A two-helix minibinder against an actinomycete glycine-rich domain-containing protein-like target

The starting design was a 65-residue minibinder that laid two helices against its target, a glycine-rich domain-containing protein-like sequence from Actinomycetes, possibly one domain of a larger protein.

Target: MTVVQERPATDARTLIDPELRATLAANMRAKFEDMTEEQAHRGIGQMLAFLAAGAHSPTPLSPSPLVDDFWHAFLLHTKAYQDFCEQTLGKFVHHQPGFLDKEEHGGGKALRARTVDAIASAGFVVDMDFWPELDIADCSQCHANCHNSPKHNAARLV

Starting binder: NKERLAFYIMAAGRLANALSESIKTYIEKKKSGKASKERLELIKNYIILLAENLKEVLEYIKSQQ

Backbone model:
């Protein structure tokens, strides 16, 4: 077990109201029946940390498939998402899945690692359970050759 | 502004798809006795969110007059 994950950092789950966080957690637990309430709140925290780090990052960041599922859930709360972006982040963060050229950014592994590093550098807790390396392999190449079968659907575990 | 309208329209499409998927899943799980009240609440929430989203789109369009 590495000690790196135990440094003092801000848990980004506190960036939204507890009532909104509870609603998003219930949404996720309805979709992921094995997810515990604490796992849902941890995932919301990682999604919010990703958004906050990405809002001011000079380079594009990429979510893991699981973090992306939390992001999609938040995006469905359109007013709340807009308010969070404007009031907390200071800018609107657009969701643009599949538009990033991973090869220009050193591949999916490098992009994921830079994303985790950006979260940590922004002062937020990194919870590696939500950033598994196995979920980033080769999605861009398979997507380019598999028009009919988006890879994110296989990773959603709905 | 027009970027926000586009975002709300895209979100309405995502909500409609999420609602359809959740209803299909609920029906399948009900046939096997595995339906959950949590998924039923999720379906109701998607309906409310879609209605609120479309109301925001309409109000934005009115504000352009």
């Amino acid at each position: 077990m590495t000690v790196v994950q135990e440094r003092p950092a801000t848990d980004a789950r506190t960036l939204i109201d507890p009532e909104l966080r509870a609603t998003l957690a219930a949404n996720m637990r309805a979709k992921f029946e094995d997810m515990t309430e604490e796992q849902a709140h941890r995932g919301i925290g990682q999604m919010l940390a990703f958004l906050a780090a990405g809002a001011h990052s000079p380079t594009p960041l990429s979510p893991s498939p699981l973090v992306d599922d939390f992001w999609h859930a938040f995006l469905l709360h359109t007013k709340a998402y807009q308010d969070f972006c404007e009031q907390t982040l200071g800018k609107f963060v657009h969701h643009q899945p599949g538009f990033l050229d991973k090869e220009e950014h050193g591949g999916g592994k490098a992009l994921r690692a830079r994303t985790v590093d950006a979260i940590a550098s922004a002062g937020f807790v990194v919870d590696m359970d939500f950033w598994p390396e196995l979920d980033i392999a080769d999605c861009s190449q398979c997507h380019a050759n598999c028009h009919n079968s988006p890879k994110h659907n296989a990773a959603r575990l709905v | 502004n027009k970027e926000r309208l586009a975002f709300y329209i895209m979100a309405a499409g995502r909500l409609a798809n999420a609602l359809s998927e959740s209803i299909k899943t609920y029906i399948e799980k009900k046939k096997s006795g595995k339906a959950s009240k949590e998924r039923l609440e999720l379906i109701k929430n998607y309906i409310i969110l879609l209605a609120e989203n479309l109301k925001e789109v309409l109000e934005y369009i009115k504000s352009q007059q």

All structures and outcomes here came from computation, not from experiment.

On the binder's first helix, F7 lay among target L75, T78, Y81 and F92. Binder R4 paired with target E86, Y8 hydrogen-bonded to target Q82, and A11 and L15 rested on target T78 and L76, respectively. Farther along, binder K29 formed a salt bridge with target E33. The second helix placed R39 at the backbone of target A30, L42 against target N27, A30 and K31, and Y46 and L49 on target L76 and H77.

1. The predicted outcome of F7Y+R14L+L15W for engagement of the target was a large loss. Binder F7 had occupied the patch around target Y81 and F92, and L15 had rested on target L76, while R14 only grazed the surface. The candidate had no reliable placement, so its contacts could not identify the cause. The starting design remained the baseline.

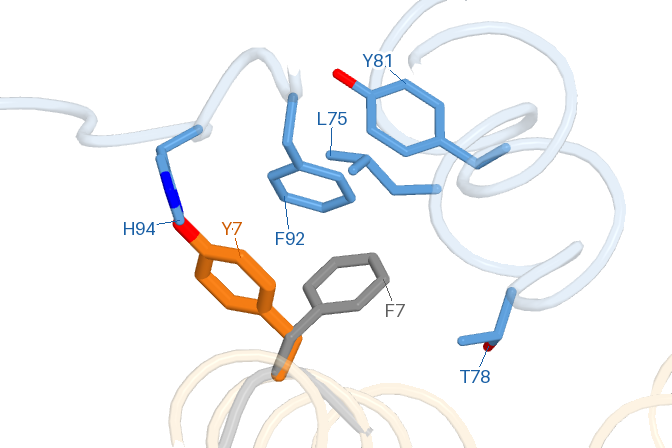
F7Y overlaid on the earlier pose, with the old side chain gray, the new one orange, and target L75, T78, Y81, F92 and H94 blue. In every panel, a dashed line is a polar contact in that particular model; a bond that most other predictions lack is treated as absent in the text.

2. As a result of F7Y+L42I, a great deal of predicted affinity was gained. Binder Y7 kept the phenylalanine's packing and added a hydrogen bond to the backbone of target L75. I42 made less contact than the leucine had, and binder R39 gained a salt bridge to target E33 as binder E38 and N45 lost contacts. The new hydroxyl was a plausible contributor, although the substitutions were not tested apart. This became the baseline.

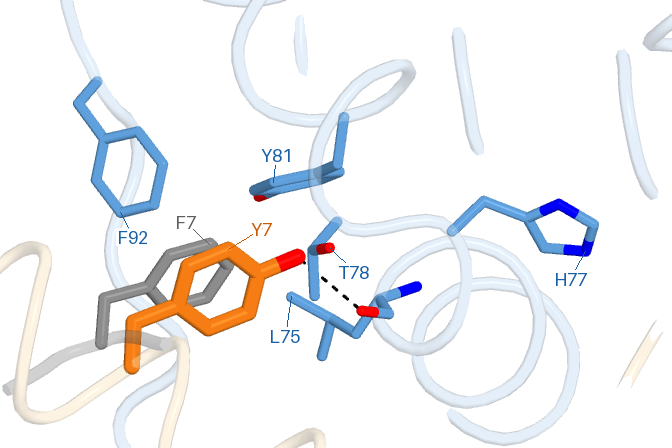
F7Y beside target L75, H77, T78, Y81 and F92.

3. If I had to sum up the prediction for R4W+Y8T+A11I, it would be much worse. Binder R4 had engaged target Q82, E86 and F92, Y8 had held target T78 and Q82, and A11 had skimmed the surface. No dependable pose emerged. Lost polar contacts or crowding by the branched isoleucine could each have been responsible.

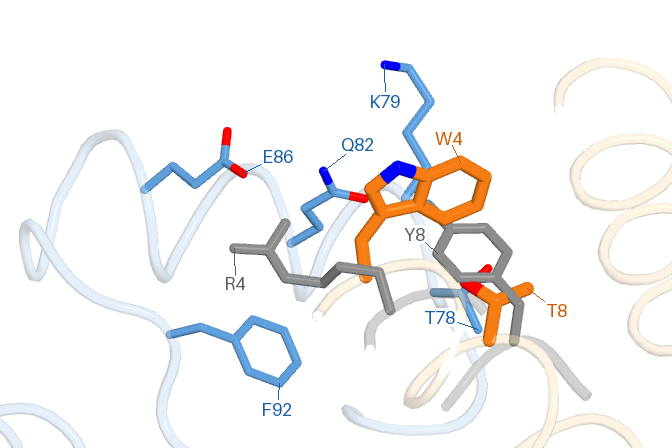
R4W+Y8T near target T78, K79, Q82, E86 and F92.

4. In comparison to the baseline, the binder carrying E3L+Y8K+L15H showed a large loss of predicted affinity. The substitutions replaced the binder's partners for target H94, Q82 and L76, respectively, and the resulting arrangement was too uncertain to read. A polar histidine may have been a poor neighbour for target L76, but this candidate did not isolate that effect.

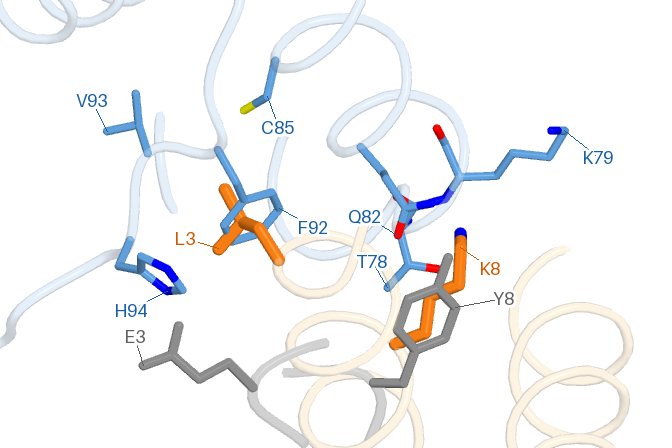
Y8K+E3L overlaid on the earlier pose, near target T78, Q82, F92 and H94.

5. With Y8N+K29Y in place, predicted binding stayed about level. Binder N8 only brushed target T78 and Q82, though neighbouring Y7 picked up packing against that glutamine. Binder Y29 replaced the salt bridge to target E33 with a hydrogen bond. These exchanges may have offset the losses, suggesting that the ring at position 8 was dispensable here. The baseline was kept.

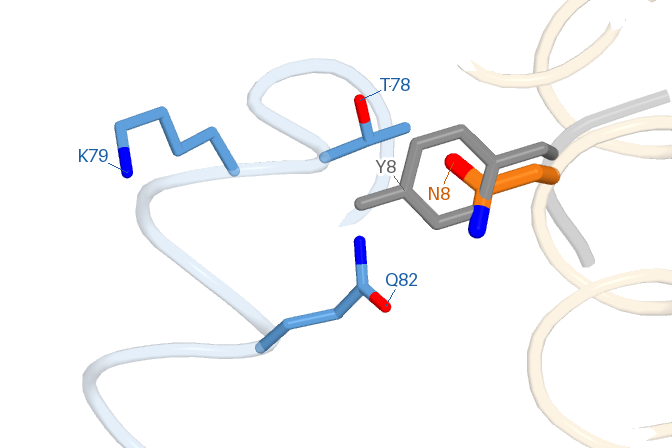
Y8N beside target T78, K79 and Q82.

6. The computed outcome of E3N+R14H+L15Y was a large loss of engagement. Binder E3 had hydrogen-bonded to target H94, R14 had made only glancing contact, and L15 had leaned on target L76. The candidate could not be placed with confidence. Tryptophan, histidine and tyrosine at position 15 had now all accompanied such a result, hinting that rings fitted poorly there, although other substitutions were always present.

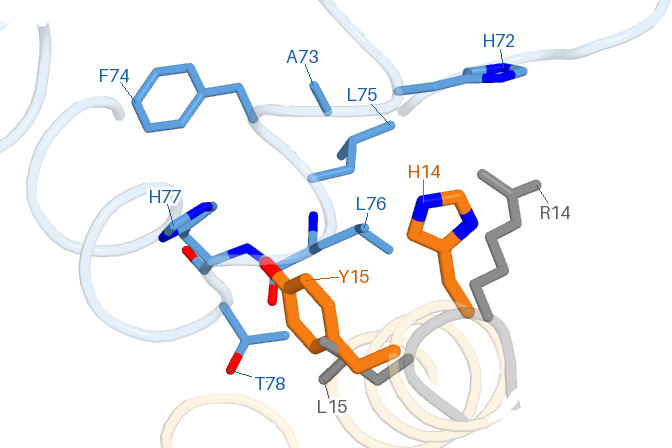
R14H+L15Y overlaid on the earlier pose, along target H72 through T78.

7. As a result of A11I+Y46I, much predicted affinity was lost. Binder A11 had sat close to target L75, L76 and T78, while Y46 lay against target L76. No trustworthy pose remained. As in candidate 3, isoleucine may have been too large for the alanine's space, but removing the ring at position 46 was an equally reasonable explanation.

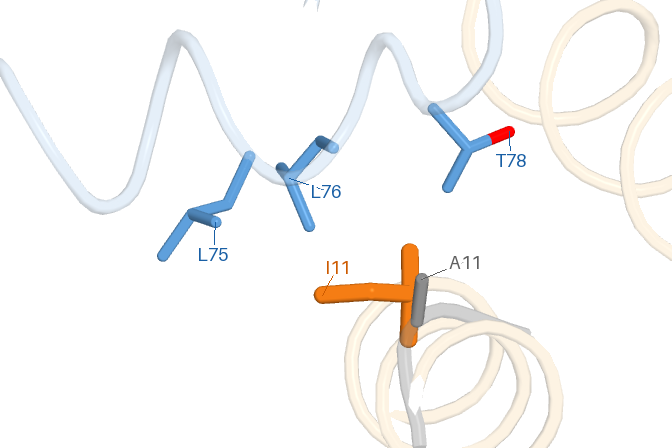
A11I facing target L75, L76 and T78.

8. Summed up briefly, R4K+Y7F+L49F was predicted to be far worse. It shortened the binder side chain that paired with target E86, removed the hydroxyl near the backbone of target L75, and enlarged the residue against target H77. The model settled on no convincing arrangement, leaving the cause unresolved. Candidate 2 remained the baseline.

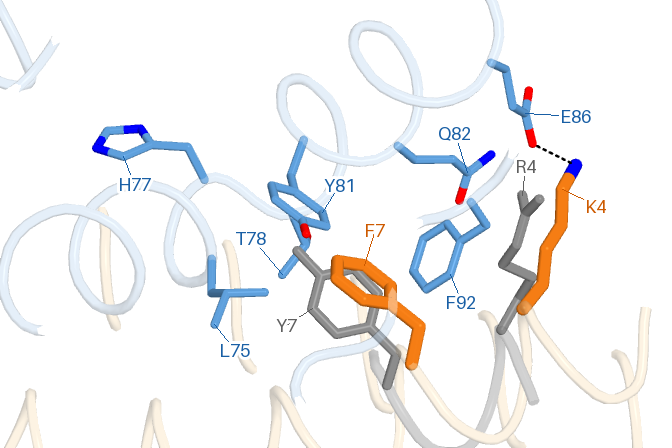
Y7F+R4K near target L75, T78, Y81, Q82, E86 and F92.

9. Compared with the baseline, the binder carrying T25K+L49F+V57D showed a large gain in predicted affinity. Where binder L49 had rested on target H77, F49 spanned target T23, N27, L76 and H77. The other positions had lacked lasting contacts. Now the long K25 side chain hydrogen-bonded to the backbone of target A30 and K31, and D57 to target T78. Binder Y7 moved its backbone hydrogen bond from target L75 to T78, and binder R39 reached the backbone of target R29. Broader packing and new polar contacts probably shared the credit. All three substitutions entered the baseline.

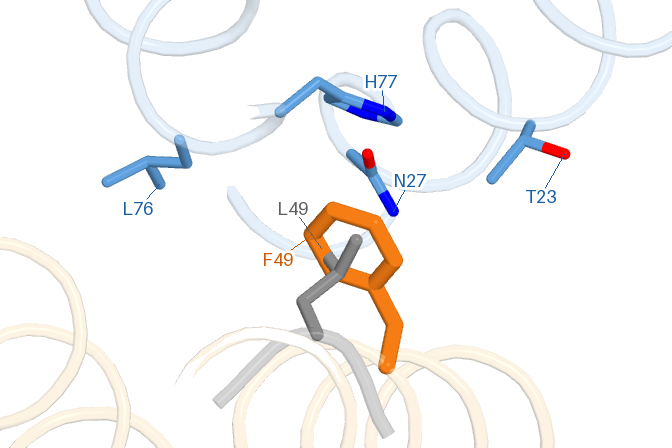
L49F among target T23, N27, L76 and H77, with the old binder overlaid on the new pose.

10. With Y7Q+K25E+Y46S in place, modelled binding fell sharply. Binder Q7 kept contact with target F92 but traded target T78 for a hydrogen bond to Q82. Binder E25 could not donate the lysine's hydrogen bonds and brought negative charge close to target E33. Binder Y46 had by now been covering target N27, A30 and K31, which serine scarcely reached, and F49 lost contact with target L76. Repulsion and poorer packing probably both contributed.

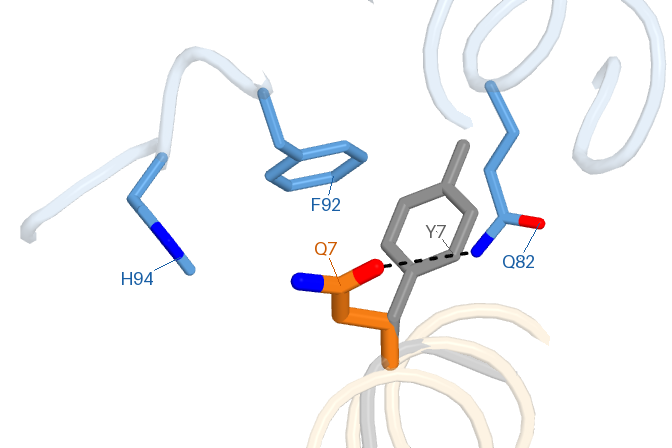
Y7Q near target Q82, F92 and H94, with the old binder overlaid on the new pose.

11. In a word, the prediction for K29A+F49H was worse. Binder A29 gave up the salt bridge to target E33, and the smaller, more polar H49 merely grazed target T23 and N27. Binder K25 also lost its hydrogen bonds to the target backbone. A new bond from binder N53 to the backbone of target L76 apparently did not compensate.

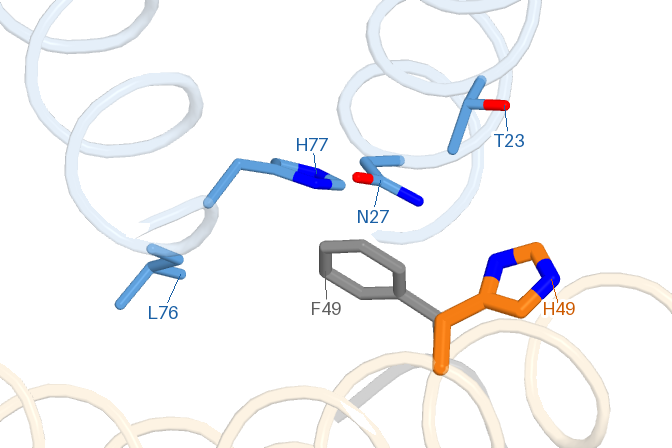
F49H among target T23, N27, L76 and H77.

12. The predicted outcome of Y8R+R39V for target engagement was a large loss. Binder R8 preserved the tyrosine's contacts with target T78 and Q82. V39, however, lost the arginine's hydrogen bonds to the backbone of target R29 and A30, along with its packing against target A30 and E33. That made R39V the likelier cause, although contacts at binder E3 and Y7 also rearranged.

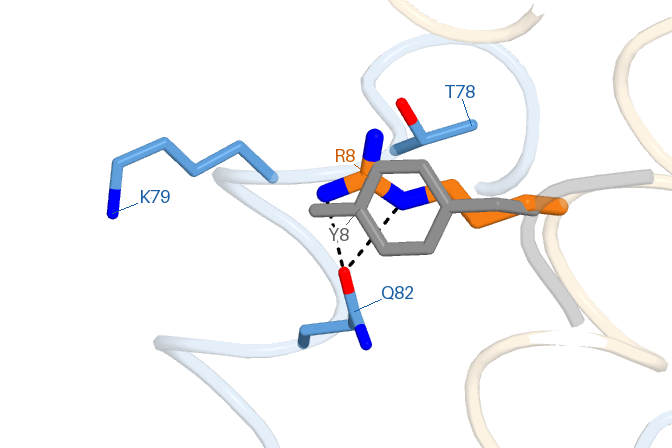
Y8R beside target T78, K79 and Q82.

13. As a result of Y8W+Y46S, computed affinity was lost. Binder W8 retained contact with target T78 and Q82 and extended to K79. S46 left target N27, A30 and K31 largely without the tyrosine's packing, and binder F49 again parted from target L76. Seeing this in both Y46S candidates suggested that the tyrosine helped seat the neighbouring phenylalanine.

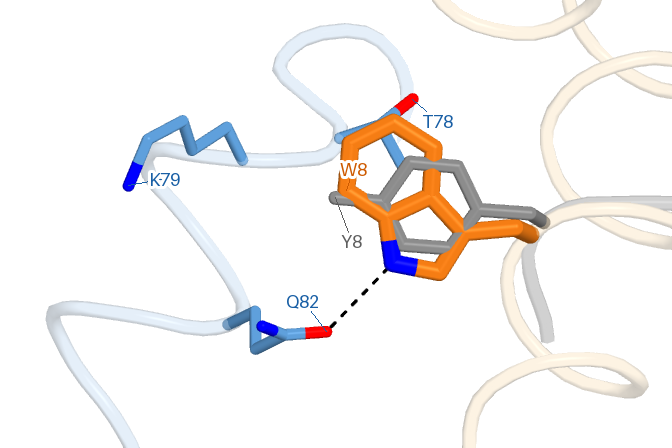
Y8W beside target T78, K79 and Q82.

14. Against the baseline, the binder carrying F49L+D57Y showed a loss of predicted affinity. Binder L49 retreated to target H77 alone, and Y57 did not keep the aspartate's hold on target T78. The pose shifted, returning binder Y7's hydrogen bond to the backbone of target L75 and drawing A11 off target T78. I inferred that F49, D57 or both helped set the binder's orientation.

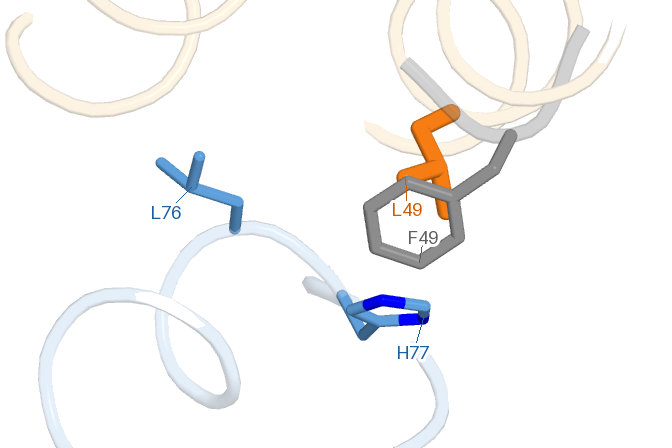
F49L near target L76 and H77, with the old binder overlaid on the new pose.

15. With Y7T+Y8N+F49Y in place, predicted binding fell steeply. The binder lost both rings that had lain against target T78 and added a hydroxyl to the ring between target T23 and H77. No reliable pose was found. Y8N had been tolerated in candidate 5, but with Y7 present, so losing the rings together may have mattered, as may the added polarity at position 49.

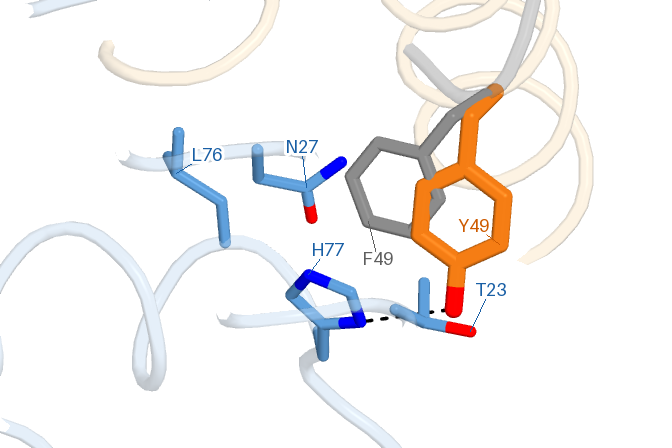
F49Y among target T23, N27, L76 and H77.

16. The predicted outcome of R4S+Y7L+S22T was essentially no change. Binder S4 still hydrogen-bonded to target Q82, and position 22 stayed clear of the interface. Binder L7 lost the hydrogen bond to the backbone of target T78 but nestled against target T78, Q82 and F92. In this setting, hydrophobic packing at position 7 seemed sufficient. These substitutions were not carried forward.

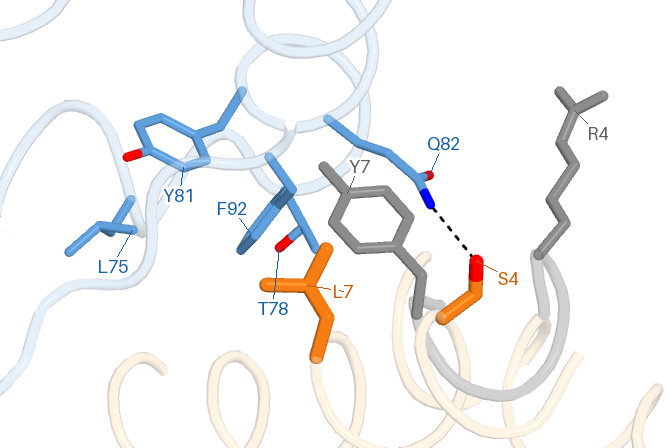
Y7L+R4S near target L75, T78, Y81, Q82 and F92.

The best design overall was candidate 9, carrying F7Y+T25K+L42I+L49F+V57D. It was predicted to bind far better than the starting design, and its interface was modelled with confidence.

Final binder: NKERLAYYIMAAGRLANALSESIKKYIEKKKSGKASKERLEIIKNYIIFLAENLKEDLEYIKSQQ

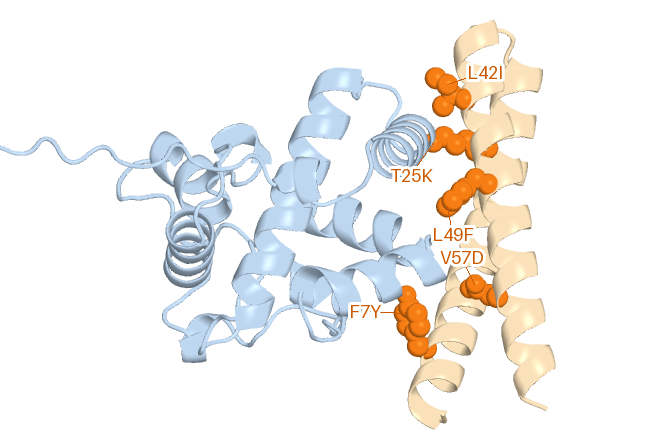
The final complex, with the target pale blue, the binder pale orange, and side chains that differ from the start as orange spheres.

The predictions favored a binder that held both the target's T23 to E33 stretch and its surface around L76 to Q82. At the former, they favored long, positively charged donors at binder positions 25 and 39 that could reach the target backbone, with I42 and an aromatic Y46 against target A30 and a polar partner for target E33 at position 29. Binder F49 bridged the two regions, and D57 supplied an acceptor for target T78.

Along the first helix, the predictions favored a sizeable hydrophobic residue at position 7, with tyrosine and leucine both serving in the final setting, a small alanine at 11, and leucine at 15 against target L76. Binder positions 4 and 8, facing target Q82, tolerated smaller polar residues in some combinations.

The predictions disfavored an acid at binder position 25, short side chains at 39 or 46, isoleucine at 11, rings at 15, and histidine, leucine or tyrosine in place of F49. Because every candidate combined substitutions, each of these preferences remained an inference.